The target is an Actinomycetes protein of peptidase inhibitor family I36. Its binding site spans several strands and the neighboring loops.

Target sequence: MTNLLIAAAVTGTALLGFTPTAAADNPLCPANTICVYKHANYAGGRFTYPAYTTGYDRFALRSYNTGGTIDNSISSVINNTDYRIEFRENWYIPCNGAMFTVFPHTEVNDLSQRSTFPPERIVNANDIFSCASIYV

Starting minibinder, 90 residues: QSRSKLSRRLDEFYDARFARRSRRGGGSSSSSSAAAVAASFDDDELADAYERFRRILEETNFRSPDAVYSHEQFDYYFREFLRALLDRRR

In silico complex, binder last:
Amino acid sequence: MTNLLIAAAVTGTALLGFTPTAAADNPLCPANTICVYKHANYAGGRFTYPAYTTGYDRFALRSYNTGGTIDNSISSVINNTDYRIEFRENWYIPCNGAMFTVFPHTEVNDLSQRSTFPPERIVNANDIFSCASIYV
Amino acid sequence: QSRSKLSRRLDEFYDARFARRSRRGGGSSSSSSAAAVAASFDDDELADAYERFRRILEETNFRSPDAVYSHEQFDYYFREFLRALLDRRR
């Protein structure tokens, strides 16, 4: 049977339910949330940002569901939201240092294969982040 | 419909990097990390990716309006977006 979400779309008749060619969201992470994982390929402990989390977040204060801090520990990420998250090397307000961005409805299976901005400074983005800037 | 200032700036950065792929002449020697990843896309795929990227930044750049105004920031952000698209194909 049809499993259509019944959305009360009020703003505009051209509710283009036409999905782009992008794949469906990864179901390992709840809808409208951002999940960070201790190991590559969405393995190990997970920490989940609730829907519409906004602001600057200090990773040293967060723990995976299996225990242990997410600070300097994140290896993979799923972003099942419509907004983006910036990971930053240093906790500050605003966050600063090397940066990595996870775009809406994308995922990064292995941060060890990614580099930060500025690009040449850090070529392995695994286990280096202490701060998130989340803007809804 | 007129585009916002941010979108026009992004268009300028995109055109500067990728219009030359389509036989404009001039130097293509500048090593752009986005251009390296873009080689995995044909021209239509790349244009579609750019428009989606532009829309995402337009909709989510409200707290860092200048985050992608430099050539270096554009190159990095677009590269990471293209990389994310390639990863989803696998």

All structures and outcomes here are computed predictions, with nothing measured in a lab. Every swap is in the binder, and each variant is compared with the parent, the best design so far.

Problem: What do Phe62→Pro in helix 3 and Tyr76→Gly in helix 4 do?

Solution: The calculation disfavors the pair and cannot place the binder reliably. In the parent, Phe62 has no steady contact, while Tyr76 hydrogen-bonds to the backbone of target Met99 and Ser115 and lies against Phe117. Glycine removes that side chain, but either swap could also destabilize a helix.

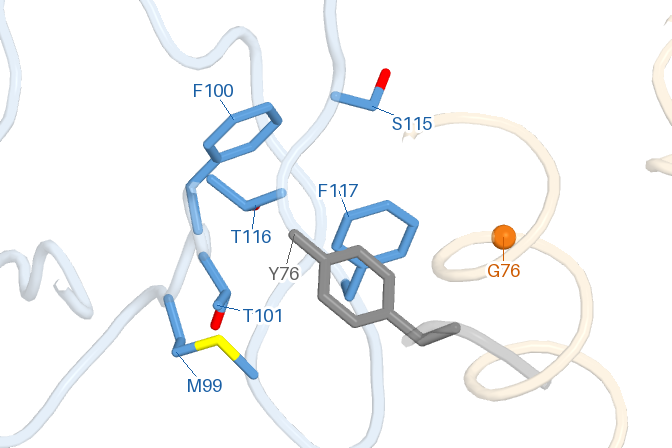
Tyr76→Gly near target Met99, Ser115 and Phe117, with the old side chain gray, the new residue orange and the target blue. Throughout, dashed lines are the polar contacts of just the one model drawn; the discussion ignores those that don't recur across predictions.

Problem: How do Tyr76→Arg and Phe81→Val, both in helix 4, fare?

Solution: They bring a predicted loss, with an uncertain pose. Both rings go, including the one resting on target Phe103, and their separate costs are unknown.

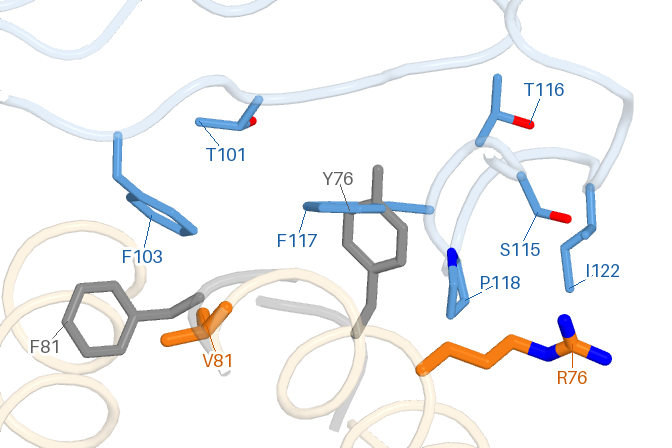
Tyr76→Arg and Phe81→Val with target Phe103, Ser115 and Phe117.

Problem: What follows from Leu57→Met in helix 3?

Solution: The modelled interface improves, and this variant becomes the parent. Leucine only grazes target Arg84 and Phe103, whereas methionine settles against Arg84, probably helped by its longer, flexible chain. Binder Tyr76 also gains a hydrogen bond to the backbone of target Thr101.

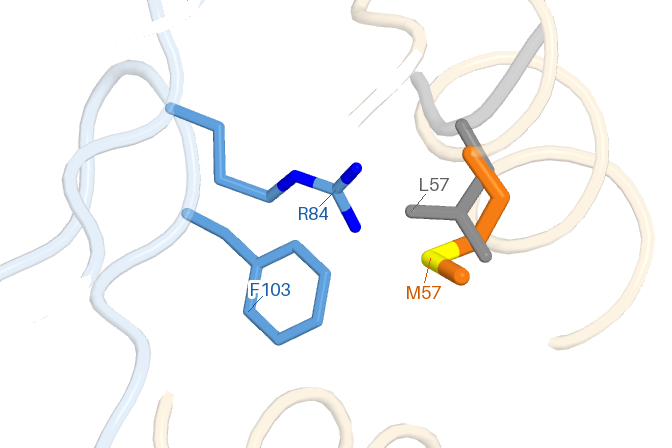
Leu57→Met beside target Arg84 and Phe103.

Problem: What about Arg52→Tyr in helix 3 with Tyr77→His in helix 4?

Solution: The predicted loss is large, and no dependable pose emerges. Arg52 has no lasting contact, but Tyr77 lies against target Met99 and Thr101. A smaller, more polar histidine may cover that patch poorly, though neither swap is isolated.

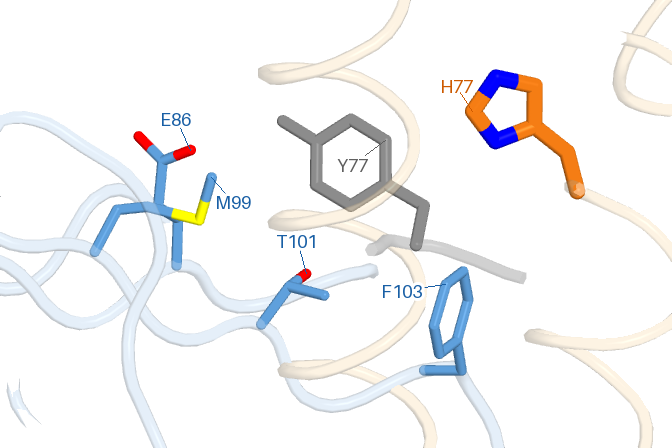
Tyr77→His, laid onto the parent's pose, with target Met99 and Thr101.

Problem: How does Ala84→Gly in helix 4 compare?

Solution: The calculation favors it, making it the parent. Alanine rests on target Thr106, while glycine just brushes Thr106, Glu107 and Arg114. The pose shifts and binder Phe81 reaches target Thr106, although binder Tyr76 loses its bond to target Thr101. Removing the methyl may let the helix seat better, offsetting glycine's usual cost to helix stability.

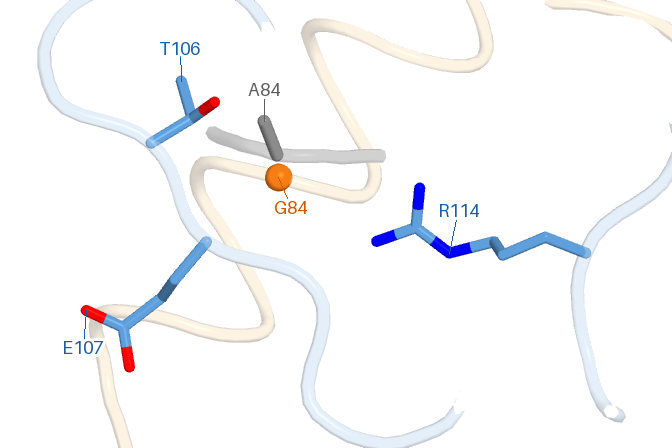
Ala84→Gly facing target Thr106, Glu107 and Arg114.

Problem: What happens with Glu72→Leu and Arg88→Asp in helix 4?

Solution: The modelled interaction gets much weaker, leaving the pose unresolved. Leucine removes a negative charge near target Glu120, but aspartate gives up arginine's salt bridges to target Asp25 and Glu107. Placing an acid among acids is the likelier cause.

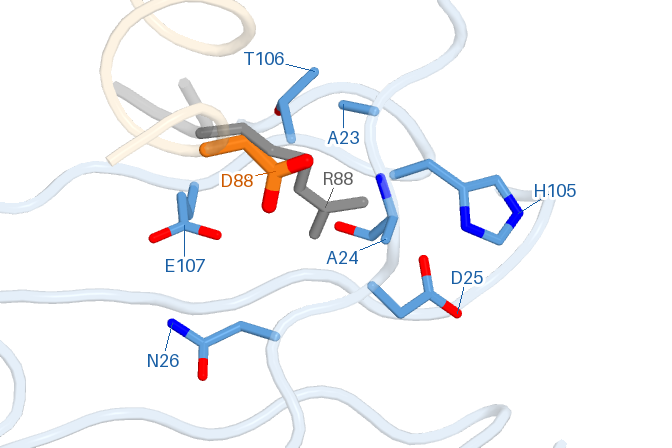
Arg88→Asp near target Asp25, His105 and Glu107.

Problem: What does Tyr76→Leu do?

Solution: The modelled interface deteriorates. Leucine touches target Pro118 instead of Thr116 and Phe117, and has no hydroxyl for the backbone of Met99 and Ser115. Hydrophobic bulk alone appears insufficient here.

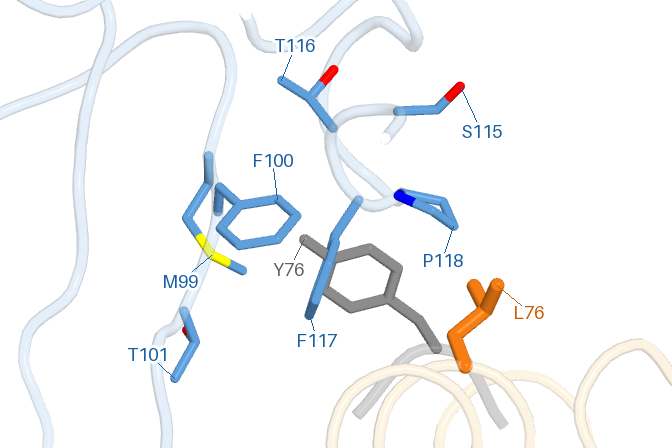
Tyr76→Leu with target Met99, Ser115, Phe117 and Pro118.

Problem: How do Arg79→Met and Gly84→Lys in helix 4 fare?

Solution: They are strongly disfavored by the calculation, which finds no trustworthy pose. Methionine cannot make arginine's hydrogen bond to target Ser115, and lysine may crowd target Thr106 and Glu107. Either could contribute.

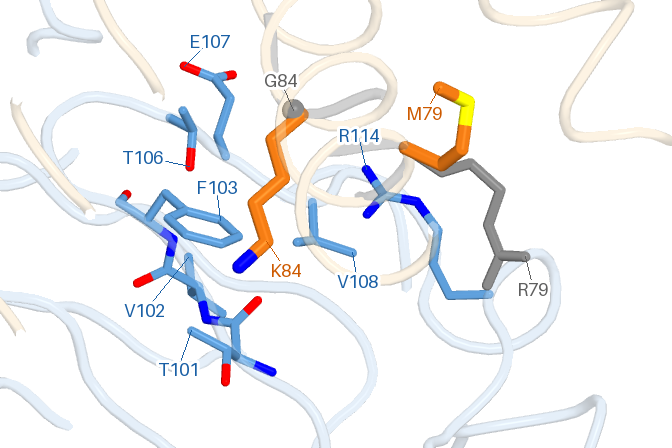
Gly84→Lys and Arg79→Met, laid onto the parent's pose, with target Thr106, Glu107 and Arg114.

Problem: What does Tyr76→Arg do by itself?

Solution: The result is a predicted loss. Arginine still meets target Phe117 but loses the backbone hydrogen bonds to Met99 and Ser115. It can donate such bonds, so the geometry of tyrosine's ring and hydroxyl probably matters.

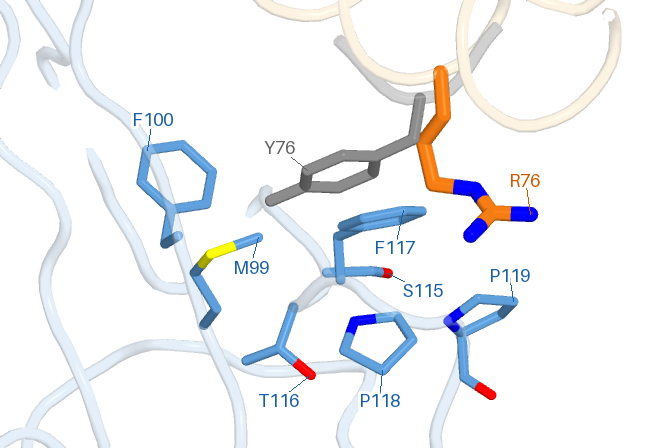
Tyr76→Arg with target Met99, Ser115 and Phe117.

Problem: What comes of Thr60→Gln in helix 3 with Phe81→Ile?

Solution: The modelled interface deteriorates sharply. Glutamine keeps threonine's contact with target Arg84, adds hydrogen bonds to it and reaches Tyr83. Isoleucine retains target Phe103 but loses Thr106, and bonds to target Asn109 and Arg114 disappear elsewhere. Losing the ring may outweigh the additions, but the contacts do not fully explain so large a drop.

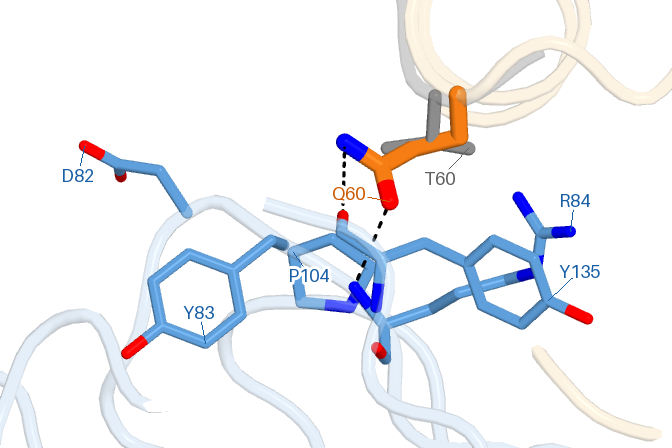
Thr60→Gln beside target Tyr83 and Arg84.

Problem: What about Lys5→Glu in helix 1 with Glu59→Arg in helix 3?

Solution: The pair yields a predicted gain, and both swaps enter the parent. Position 5 has no steady contact before or after. Arg59, unlike the glutamate, donates a hydrogen bond to the backbone of target Asp82, and binder Thr60 gains one to target Arg84. This points to Arg59 without isolating it.

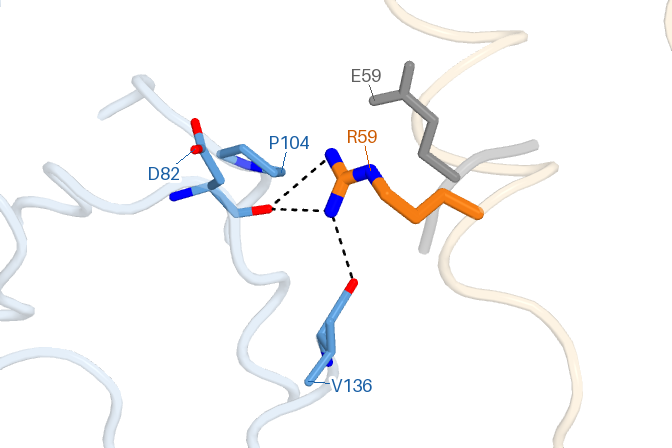
Glu59→Arg near target Asp82 and Val136.

Problem: How do Gln73→Leu and Phe81→Tyr in helix 4 compare?

Solution: The modelled interaction gets stronger, and both are carried forward. Their partners stay the same: target Phe117 for position 73, and target Phe103 and Thr106 for 81. Leucine may suit an aromatic neighbor better than glutamine does, while tyrosine preserves a ring. Binder Ser64 also gains a hydrogen bond to target Glu86, and the credit cannot be divided.

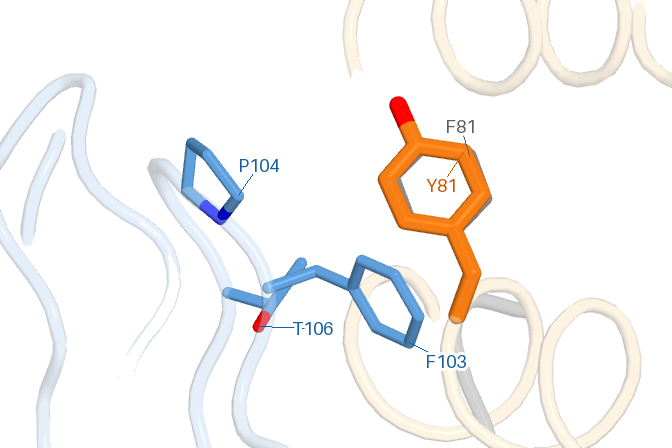
Phe81→Tyr with target Phe103, Pro104 and Thr106.

Problem: What do Tyr76→Met and Arg89→Met in helix 4 do?

Solution: The calculation disfavors them. Met76 lies against target Phe117 and Pro118 without tyrosine's backbone bonds, and the pose shifts, costing helix 3 some packing. Position 89 has no steady partner either way, so Met76 is the likelier cause.

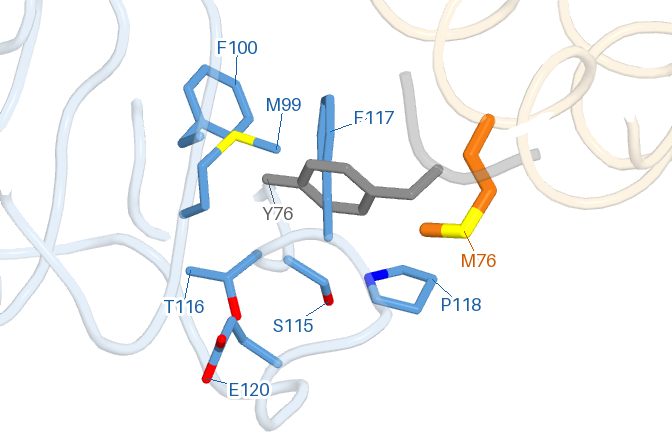
Tyr76→Met with target Met99, Phe117 and Pro118.

Problem: What is the effect of Ser31→Gly, in a loop?

Solution: The prediction is about the same, so the parent stays. Neither residue makes steady contact with the target.

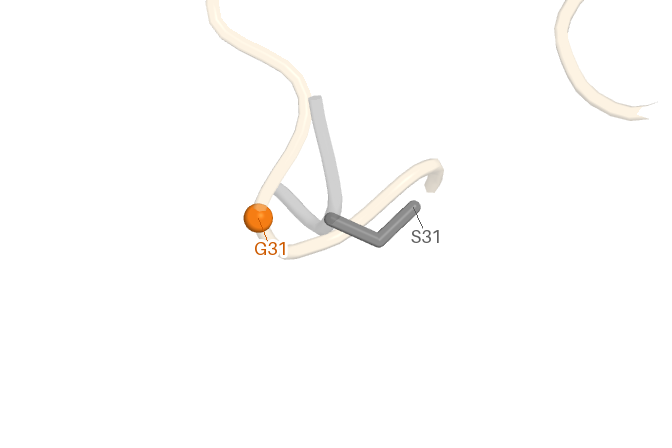
Ser31→Gly, with no target residue close enough to draw.

Problem: And Ser33→Pro in helix 2?

Solution: The calculation is essentially indifferent, and the swap is dropped. Neither residue engages the target, though binder Ile56 loses its contact with target Phe103.

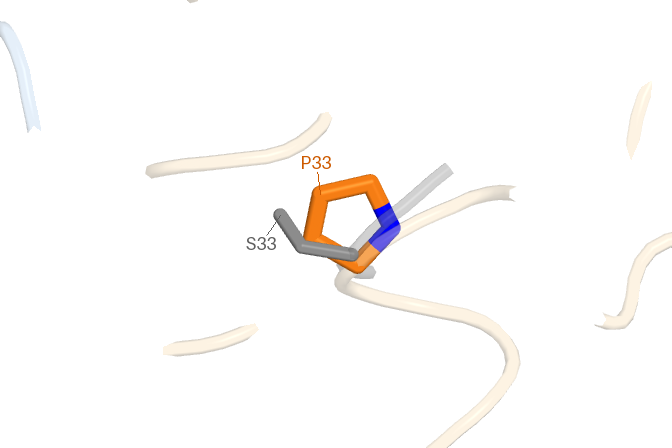
Ser33→Pro, with no target residue in drawing range.

Problem: What happens with Asp48→Arg in helix 3 and Tyr77→Phe?

Solution: The modelled interaction holds about level, leaving the parent in place. Position 48 makes no steady contact, and phenylalanine keeps tyrosine's packing against target Met99 and Phe103. This hydroxyl therefore looks dispensable.

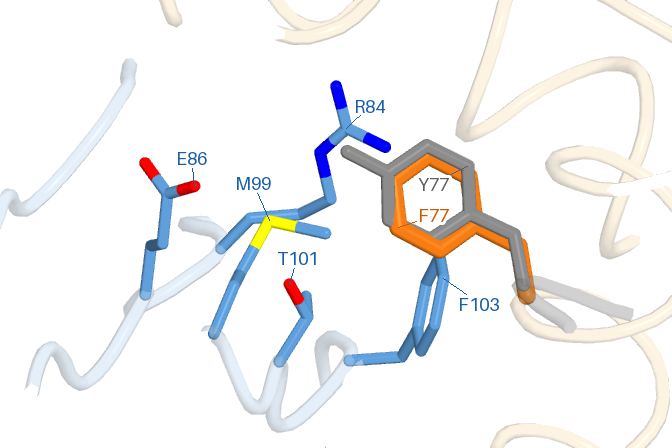
Tyr77→Phe beside target Met99 and Phe103.

Problem: What follows from Arg59→Glu with Tyr81→Phe?

Solution: The modelled interaction gets weaker. Glutamate loses arginine's hydrogen bonds to the backbone of target Asp82 and Val136, while phenylalanine still meets target Phe103 and Thr106. That suggests position 59 matters, but binder Gly84 also loses a backbone bond to target Glu107, so the swap at 81 may contribute.

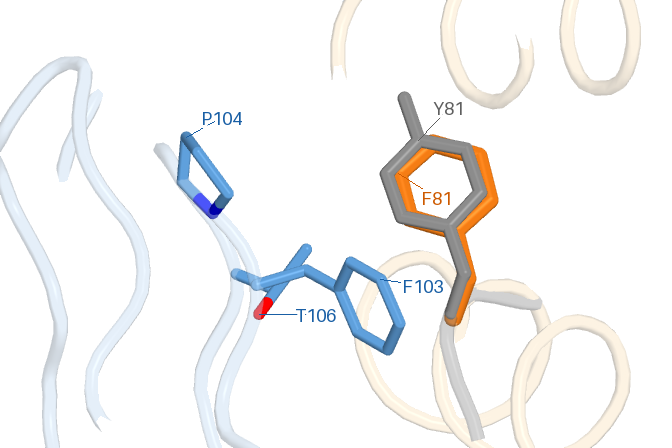
Tyr81→Phe with target Phe103, Pro104 and Thr106.

The best design carries Lys5→Glu, Leu57→Met, Glu59→Arg, Gln73→Leu, Phe81→Tyr and Ala84→Gly. It shows a large predicted gain over the start, with a confidently modelled interface.

Final sequence: QSRSELSRRLDEFYDARFARRSRRGGGSSSSSSAAAVAASFDDDELADAYERFRRIMERTNFRSPDAVYSHELFDYYFREYLRGLLDRRR

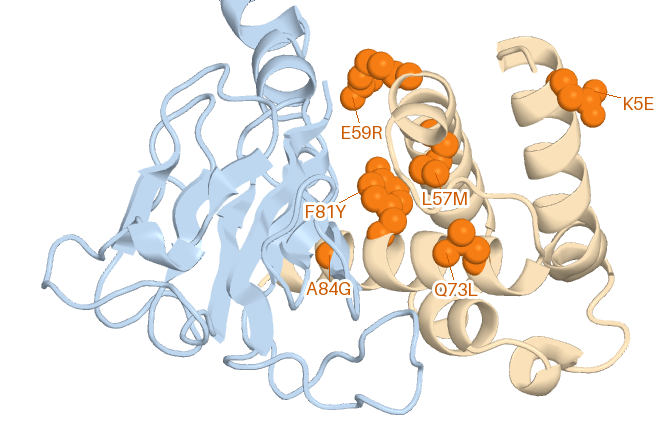
The whole final complex, with the target pale blue, the binder pale orange and side chains that differ from the start as orange spheres.

The predictions favor an interface carried by binder helix 4, with support from helix 3. The clearest preference is for Tyr76, whose ring meets target Phe117 while its hydroxyl reaches the backbone of Met99 and Ser115. Single swaps also support glycine at 84, close to target Thr106 and Glu107, and methionine at 57, near target Arg84.

Paired swaps suggest, less firmly, a hydrophobic residue at 73, tyrosine or phenylalanine at 77, and an aromatic ring at 81 against target Phe103. They also point to arginine at 59 for the target's backbone, and at 88 for its acidic Asp25 and Glu107. The calculations argue against replacing Tyr76 and, more tentatively, against histidine at 77, branched aliphatic residues at 81, bulk at 84 and acids at 59 or 88.